Scientist: Here are the two sequences we're discussing, the target first and then the starting nanobody.
Target, a nuclear transport factor 2 family protein from Mycobacteroides abscessus: MAALVPPLLASCAPRLSPEEEVRRDFDKRVEAYNAGDLARYNSFLCPSFISAINNSGLNTEPEKNLKDGLAAKGKLVVAGFDQVNISGDTATANVLLEYEKISTDVSYHPVMMTFKRANGTWKQCQI
Starting binder: QVQLQESGGGLVQAGGSLRVSCAASGRLTSSHVMAWFRQAPGKEREFLAAMNWDGTTKYGDSVRGRFTISRDYAKNSVDLQLDGLRPEDTAVYYCAAIRRRERGGPGFFRIYWGQGTQVTVSS

Computed backbone of the complex, before any changes:
């Protein structure tokens, strides 16, 4: 009498939670920065964010600034990421970013960033 | 931390004028660029005007000559005078404060947005 072996079901791996998706996409943006990939970095910013920085007059040589920043400050490190709150396609998170070569700076304080999901990607819209 | 609150929106007839104001709670510094945007239903936010701390201004092409940005540093506010209004100017008007978080590198700007004020221009 042969024992029935249940068929292996196709995996229904759990999808990432929205909180995990926000962190995933933020980590991808940091990876793009650390790779010197401006276009990919910008793809994780909301169109309103891009328009604001471009029309501010502060963002005059973004590719040069990225390259020079990496050389002078080293890689960007996510030192804190908590208080993640999801409301539909909007999210907030408390984020602390540090530079590898700059050990201490008063400006190294957590900030609450706002994100919006578009086409499966969480993009930073504010702060 | 800066919070922005717009006011002065409302209903106005075509050809009329309106002044929208952006009050900041928190300290604006010489590192902030203040700007106005608007967003009509179904459209992206459109740049209108910006002002550096030194008073230097920039205007979007669609509003040049009709809108005037002004800053009262002592009152911690930035205003936009809207003249020659047309029905096409109907939108939610947003104030923004933009600063660099650190030297170098794109995408490390801080942007604070207000909640917006509705301007409706009737024909």
């Amino acid at each position: 009498m042969a024992a029935l072996v249940p068929p292996l079901l196709a995996s229904c791996a759990p999808r990432l939670s929205p909180e995990e998706e926000v962190r995933r996409d933020f980590d991808k943006r940091v990876e793009a920065y650390n790779a010197g990939d401006l276009a990919r970095y910008n793809s994780f910013l909301c169109p309103s964010f891009i328009s604001a920085i471009n029309n501010s007059g502060l963002n005059t040589e973004p590719e040069k600034n990225l390259k020079d920043g990496l050389a002078a400050k080293g890689k960007l490190v996510v030192a804190g990421f908590d208080q993640v709150n999801i409301s539909g396609d909007t999210a907030t998170a408390n984020v602390l970013l540090e530079y590898e070569k700059i050990s201490t700076d008063v400006s190294y304080h957590p900030v609450m960033m706002t994100f919006k999901r578009a086409n499966g990607t969480w993009k930073q819209c504010q702060i | 931390q800066v919070q922005l609150q717009e006011s002065g929106g409302g209903l106005v007839q075509a050809g009329g004028s309106l002044r929208v104001s952006c009050a900041a709670s928190g300290r604006l510094t010489s590192s902030h660029v203040m700007a106005w945007f608007r967003q009509a239903p179904g459209k992206e936010r459109e740049f209108l005007a910006a002002m550096n701390w030194d008073g230097t201004t920039k205007y979007g092409d669609s509003v040049r000559g009709r809108f005037t940005i002004s800053r009262d540093y002592a009152k911690n506010s930035v205003d936009l005078q809207l003249d020659g209004l047309r029905p096409e100017d109907t939108a939610v008007y947003y104030c923004a404060a933009i600063r660099r978080r650190e030297r170098g590198g794109p995408g490390f700007f801080r942007i604070y947005w207000g909640q917006g004020t509705q301007v409706t221009v009737s024909s």
Both are numbered sequentially along the chain, so the nanobody numbers follow no antibody scheme. What does the binding site look like?

Colleague: It's largely greasy and aromatic, with polar spots. Target helices supply Tyr33, Tyr41, Phe49, Ala52, Ile53 and Leu66, strands add Leu97, Tyr99 and Val111, and Leu58 and Ile127 sit in loops. Asn55, Asn59, Lys73 and Asp105 bring polarity or charge. The binder meets this mostly with its long CDR3. Its Phe108 packs against the target's Tyr33 and Tyr41, its Phe109 against Ile53 and Leu58, and its Ile111 against Phe49 and Ala52. Every structure here is a model, and every effect on binding comes from a computed interface score, not from an experiment.

Scientist: The first variant pairs two CDR3 substitutions, R99S and G105F. The binder's Arg99 only grazes the target's Leu58, and its Gly105 lies loosely near Tyr33, Asn65 and Leu66. What do they do to the strength of the complex?

Colleague: Together they're predicted to strengthen it, so both are kept. Ser99 still only grazes Leu58, while Phe105 now packs on the target's Val111, Met113 and Ile127. Nearby, the binder's Gly104 pairs backbone to backbone with the target's His109. A likely reason is the greasy surface that glycine, lacking a side chain, couldn't cover, though the two changes aren't separated.

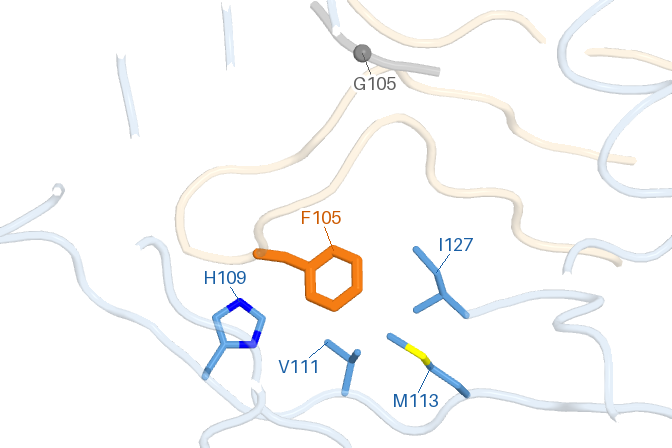
G105F in close-up, with the old side chain in gray, the new one in orange and the target's His109, Val111, Met113 and Ile127 in blue. Throughout, dashed lines are the polar contacts of just the one model drawn; the text counts only contacts that most of the models share.

Scientist: Now F105L, at that same CDR3 position, where Phe105 packs on the target's Val111, Met113 and Ile127. Would it hurt how this binder sticks?

Colleague: Yes, it's predicted to hurt badly, so Phe105 stays. Leu105 packs on the target's Leu97 instead. The backbone pairing with the target's His109 goes, as does the packing of the binder's Pro106 on Leu97 and Glu98. Leucine is greasy too, so the loss probably reflects its smaller, non-aromatic side chain.

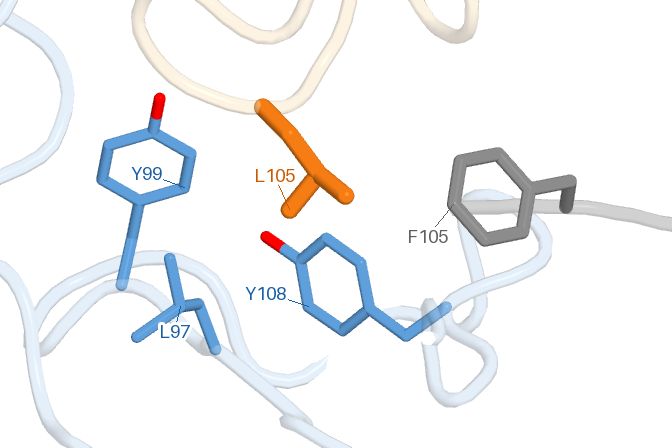
F105L beside the target's Leu97, Tyr99 and Tyr108.

Scientist: Take I98L, near the start of CDR3. Ile98 packs on the target's Ala52 and Ser56. Does the substitution leave the binder's affinity intact?

Colleague: No, predicted affinity drops sharply, and Ile98 is retained. The model can't settle on a reliable placement for the variant, so there are no new contacts to read. Since both residues are greasy and equal in size, the side chain's shape may be what matters here.

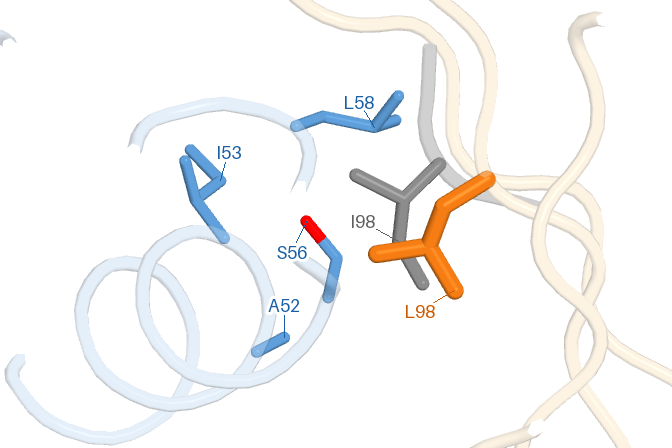
I98L beside the target's Ala52, Ile53, Ser56 and Leu58.

Scientist: Another double: A50T in CDR2 and I111N in late CDR3. Ala50 just brushes the target's Asn55. Ile111 packs on Phe49, Ala52 and Ile53, and its backbone pairs with that of Ile127. Briefly, what about binding?

Colleague: Impaired, by a wide margin in the predictions, so neither is carried forward. Again no dependable pose emerges. Putting polar asparagine where isoleucine met greasy residues is a plausible cause, but A50T came along with it and its share is unknown.

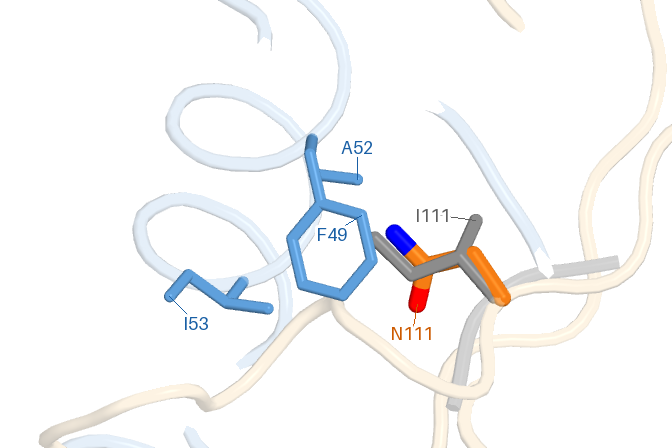
I111N, laid onto the earlier design's pose, with the target's Phe49, Ala52 and Ile53.

Scientist: In CDR2, Lys58 hydrogen-bonds to the target's Asn55. True or false: K58M makes this a weaker binder?

Colleague: True, it's predicted to be much weaker, and Lys58 remains. Met58 packs on the target's Ser56 and Gly57, but the hydrogen bond is gone and the whole pose shifts. Phe105 loses Val111, and Pro106 loses Leu97. Methionine can't replace lysine's polar contact with Asn55, which probably contributes.

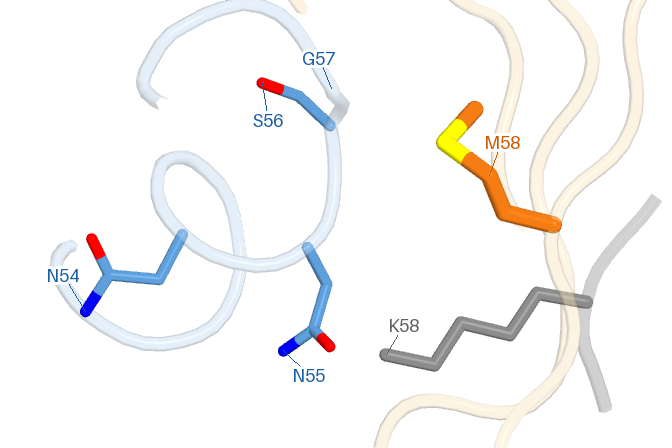
K58M beside the target's Asn54, Asn55, Ser56 and Gly57.

Scientist: Next, S99D with R110L, both in CDR3. Ser99 grazes the target's Leu58, and Arg110 packs on Ile127. What happens to the strength of the complex?

Colleague: The pair is predicted to weaken it greatly, so the best design so far is unchanged. The model offers no trustworthy placement for either new side chain. The contacts don't explain the result, and nothing here says which substitution is to blame.

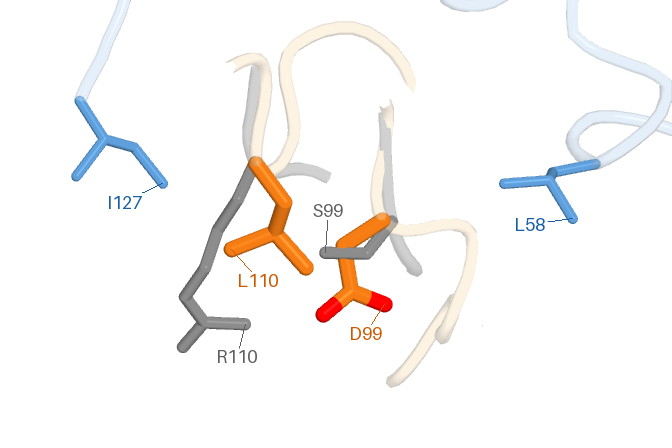
S99D and R110L, laid onto the earlier design's pose, with the target's Leu58 and Ile127.

Scientist: Back to CDR3 position 105 with F105I. Phe105 still covers the target's Val111, Met113 and Ile127. Would isoleucine hurt?

Colleague: Yes, the prediction is a clear loss, though a smaller one than with leucine, and Phe105 stays. Ile105 merely skims the target's Tyr108 and His109. The Gly104 backbone pairing disappears, and Pro106 no longer packs on Glu98 or Tyr108. As with leucine, a smaller side chain without a ring seems unable to fill phenylalanine's place.

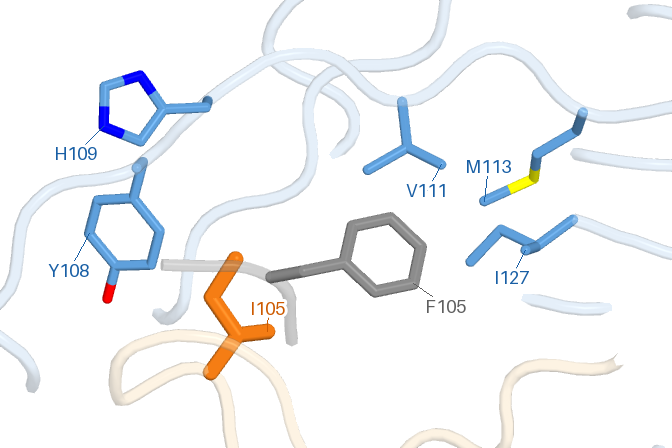
F105I beside the target's Tyr108, His109, Val111, Met113 and Ile127.

Scientist: What about V33Q in CDR1 together with F105R in CDR3? Val33 packs on the target's Ser56 and Leu58, and Phe105 holds its usual greasy patch. Is affinity left intact?

Colleague: No, it's predicted to fall steeply, and both original residues are kept. No convincing pose comes back. Each substitution puts a polar or charged group where a greasy one packed, a likely problem, but their effects can't be told apart.

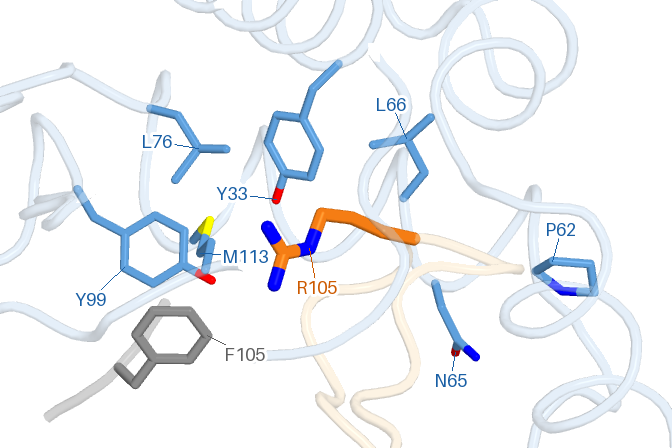
F105R, laid onto the earlier design's pose, with the target's Tyr33, Pro62, Asn65, Leu66, Leu76, Tyr99 and Met113.

Scientist: Then R101S in CDR3. Arg101 packs along the target's Lys73, so two positive charges sit close together. Briefly, the effect on binding?

Colleague: A predicted improvement, so Ser101 joins the best design so far. The serine makes no steady contact with the target. The gain probably comes from removing the repulsion between arginine and Lys73.

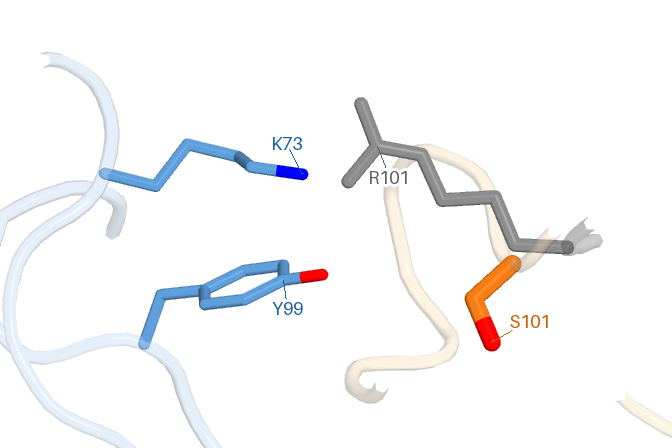
R101S beside the target's Lys73 and Tyr99.

Scientist: Lys73 could also attract a negative charge. Consider P106E in CDR3, where Pro106 packs on the target's Leu97, Glu98, Tyr99 and Tyr108. True or false: it makes the binder weaker?

Colleague: True, and by a large predicted margin, so Pro106 stays. Glu106 does form a salt bridge with the target's Lys73 and hydrogen bonds with Tyr99. Yet Phe105 loses Val111 and Ile127, and Gly107 loses its backbone hydrogen bond to Tyr99. The new polar contacts apparently don't repay the lost packing.

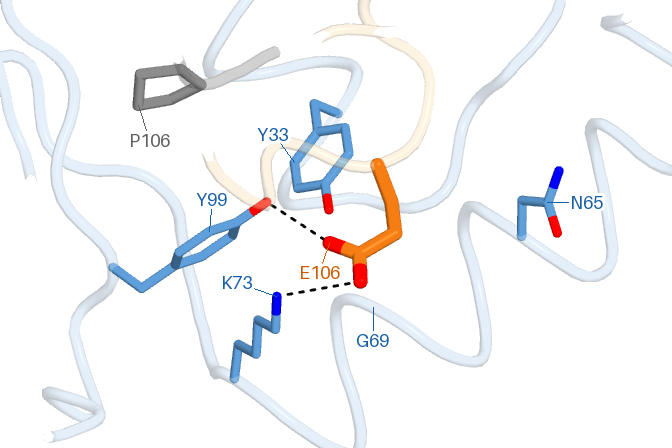
P106E, with the old binder laid onto the new pose and the target's Tyr33, Asn65, Gly69, Lys73 and Tyr99.

Scientist: A CDR3 double now, R100L and F108Y. Arg100's side chain hydrogen-bonds to the backbone of the target's Leu58, and Phe108 packs on Tyr33, Tyr41 and Leu66. What do they do to the complex?

Colleague: They're predicted to weaken it, plainly but not drastically, and neither is adopted. Leu100 only brushes Leu58. Tyr108 packs on the target's Leu38, Tyr41 and Pro62 and hydrogen-bonds to Asn59, while Ile111 loses Ile53. Leucine's side chain can't make arginine's hydrogen bond, a probable cost, but the tyrosine's share stays unknown.

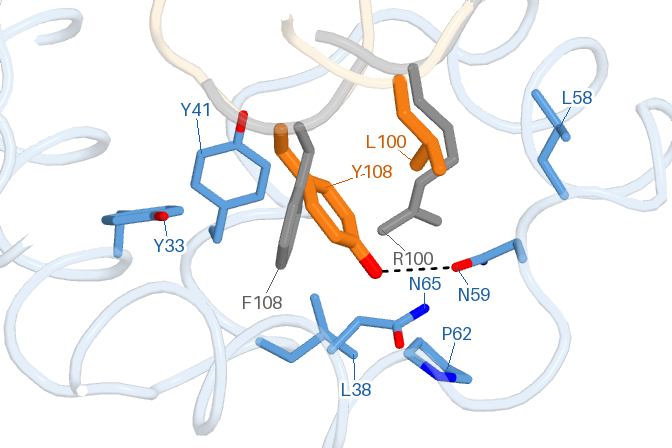
R100L and F108Y beside the target's Tyr33, Leu38, Tyr41, Leu58, Asn59, Pro62 and Asn65.

Scientist: R103D reverses a charge in CDR3. Arg103 forms a salt bridge with the target's Asp105. Surely that hurts?

Colleague: Probably not: the prediction shows no real change. Without a gain, the substitution isn't carried forward. Asp103 sits loosely near the target's Lys73 and Ile102, and the salt bridge is gone. Perhaps that bridge adds little, or being near Lys73 offsets its loss; the contacts don't settle it.

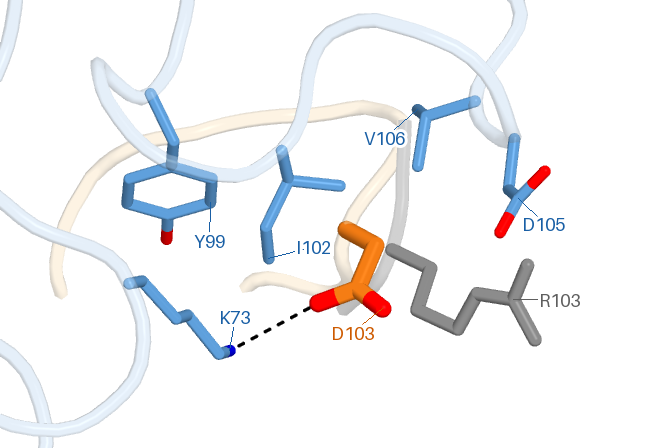
R103D beside the target's Lys73, Tyr99, Ile102, Asp105 and Val106.

Scientist: For E102S, also in CDR3, Glu102 has no steady contact with the target. Does affinity stay as it is?

Colleague: No, it's predicted to increase, so Ser102 is kept. Ser102 itself only skims the target's Tyr99. Around it, Ser101 now hydrogen-bonds to Tyr99, Ile98 reaches Ile53 and Phe108 reaches Pro62. Removing a charge that had no partner may help the loop settle.

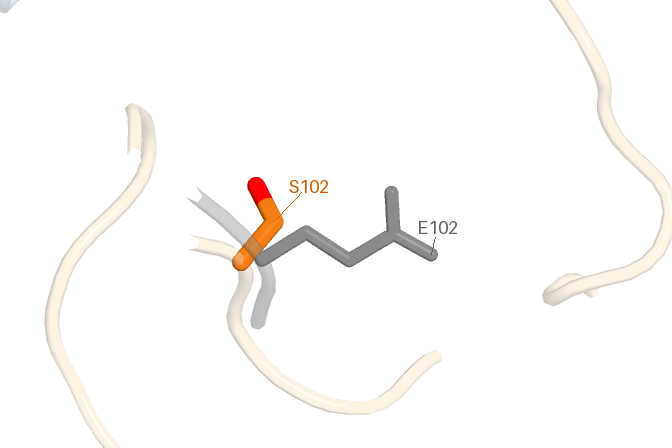
E102S, with no target residue close enough to be drawn.

Scientist: P106E returns, this time with I111A. Pro106 has the same four neighbors as before, and Ile111 packs on the target's Phe49, Ala52 and Ile53. Briefly, binding?

Colleague: Heavily impaired, according to the prediction, and both are dropped. Glu106 again bridges to the target's Lys73, the pose shifts, and Ser101 loses Tyr99. Ala111 keeps Phe49 and the backbone pairing with Ile127 but loses Ala52 and Ile53, as expected of a smaller side chain. P106E already did badly alone, so I111A's own cost can't be isolated.

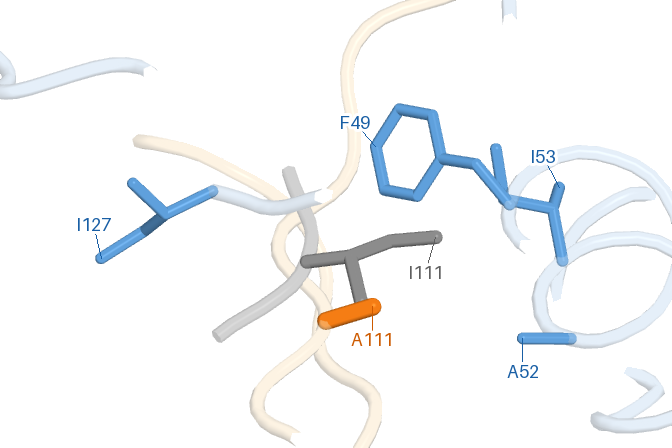
I111A beside the target's Phe49, Ala52, Ile53 and Ile127.

Scientist: Phe109 in CDR3 packs on the target's Phe49, Ile53, Leu58 and Asn59. True or false: F109Y weakens the binder?

Colleague: False; predicted binding barely shifts, and Phe109 is retained. Tyr109 keeps the ring against Ile53, Leu58 and Asn59 and adds hydrogen bonds to Asn59 and the backbone of Leu58. It loses Phe49, however, and Phe108 loses Pro62. Those gains and losses may roughly cancel.

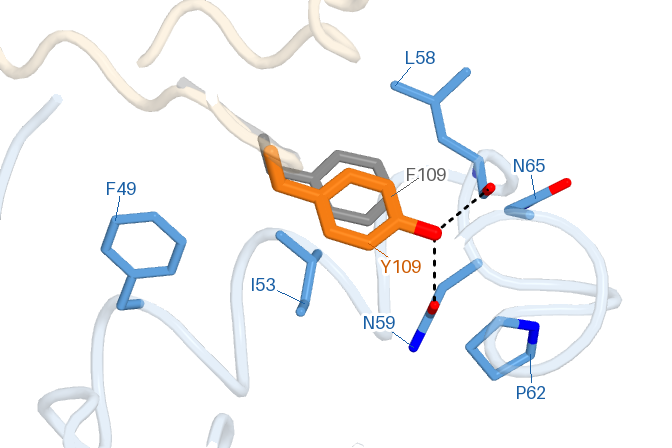
F109Y beside the target's Phe49, Ile53, Leu58, Asn59, Pro62 and Asn65.

Scientist: And F109P combined with R103G? Arg103 now packs on the target's Ile102 and Val106, and Phe109 has the contacts just described. How does the complex fare?

Colleague: It's predicted to be far weaker, so neither change is taken up. The model finds no reliable pose. Proline has no aromatic ring to cover that patch, a likely factor, although R103G may also contribute.

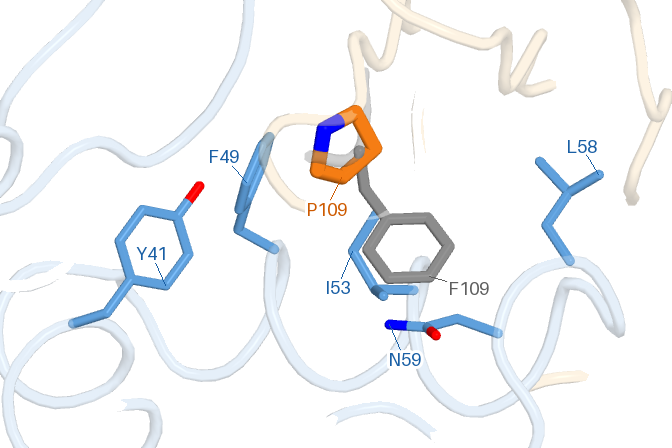
F109P beside the target's Tyr41, Phe49, Ile53, Leu58 and Asn59.

Scientist: F109Q tests the position by itself. Would glutamine in place of that phenylalanine hurt?

Colleague: Yes, severely, by the prediction, and Phe109 stays. Once more there's no pose to trust. Glutamine is polar and has no ring, so it probably suits the target's Phe49, Ile53 and Leu58 poorly.

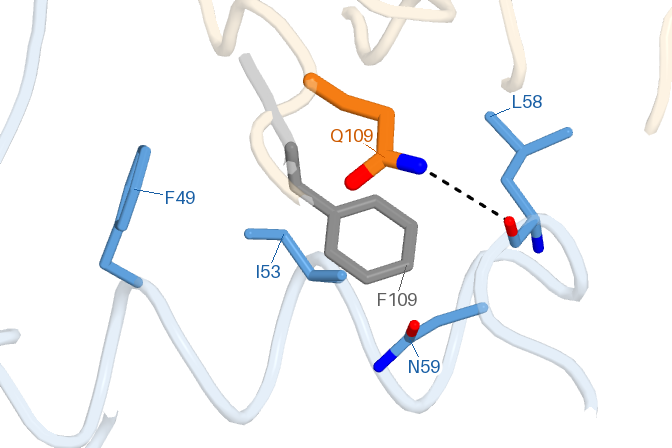
F109Q beside the target's Phe49, Ile53, Leu58 and Asn59.

Scientist: Now R110H, late in CDR3, where Arg110 packs on the target's Ile127. Is affinity unchanged?

Colleague: No, it's predicted to rise, and His110 is carried forward. It still packs on Ile127, so the listed contacts don't explain the gain.

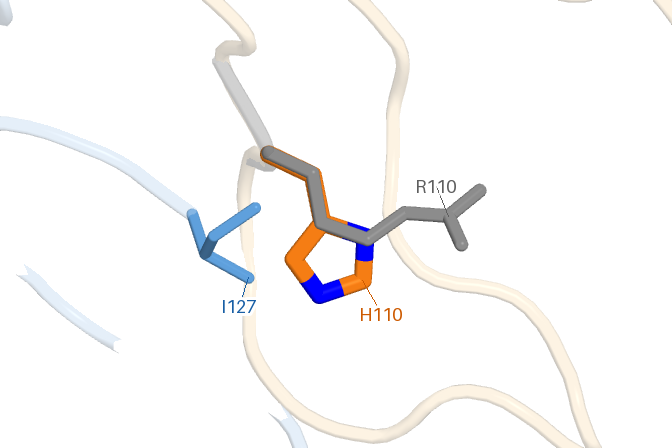
R110H beside the target's Ile127.

Scientist: So where does that leave the design?

Colleague: The overall best carries R99S, R101S, E102S, G105F and R110H, and it's predicted to bind far better than the start.
Final binder: QVQLQESGGGLVQAGGSLRVSCAASGRLTSSHVMAWFRQAPGKEREFLAAMNWDGTTKYGDSVRGRFTISRDYAKNSVDLQLDGLRPEDTAVYYCAAISRSSRGFPGFFHIYWGQGTQVTVSS

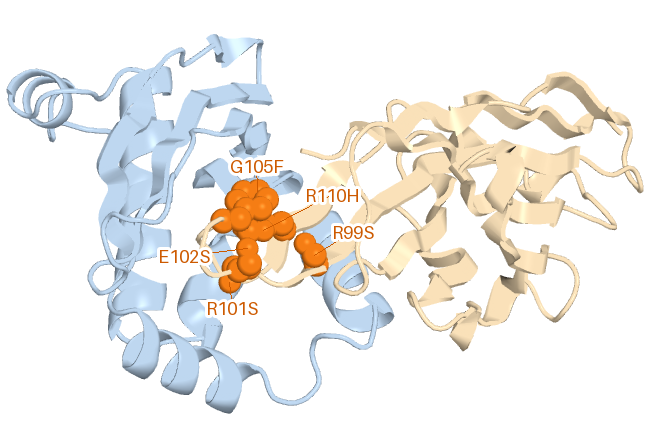
The whole final complex, with the target in pale blue, the binder in pale orange and the side chains that differ from the start as orange spheres.

Scientist: What does this target want from a binder, then?

Colleague: The predictions favor a CDR3 that covers the greasy surface with well-fitted side chains. Position 105 wants phenylalanine: leucine and isoleucine both fall short. Position 109 wants an aromatic ring, with tyrosine about as good as phenylalanine and glutamine a poor substitute. Isoleucine suits position 98, and proline suits 106. Isoleucine also looks right at 111, though its replacements were only tried alongside other changes.

Polar contacts matter in particular places. Lys58 is worth keeping for the target's Asn55. Arg100 probably is too, for the backbone of Leu58, but its one replacement came paired with F108Y. Serine is favored at 101 and 102, and histidine over arginine at 110. Position 103 tolerates a reversed charge.

What to avoid is a positive charge crowding the target's Lys73, or a polar side chain where a greasy one packs. Nor is a salt bridge to Lys73 worth having at the expense of Pro106. All of this is what the model favors; whether any of these designs really binds is unknown.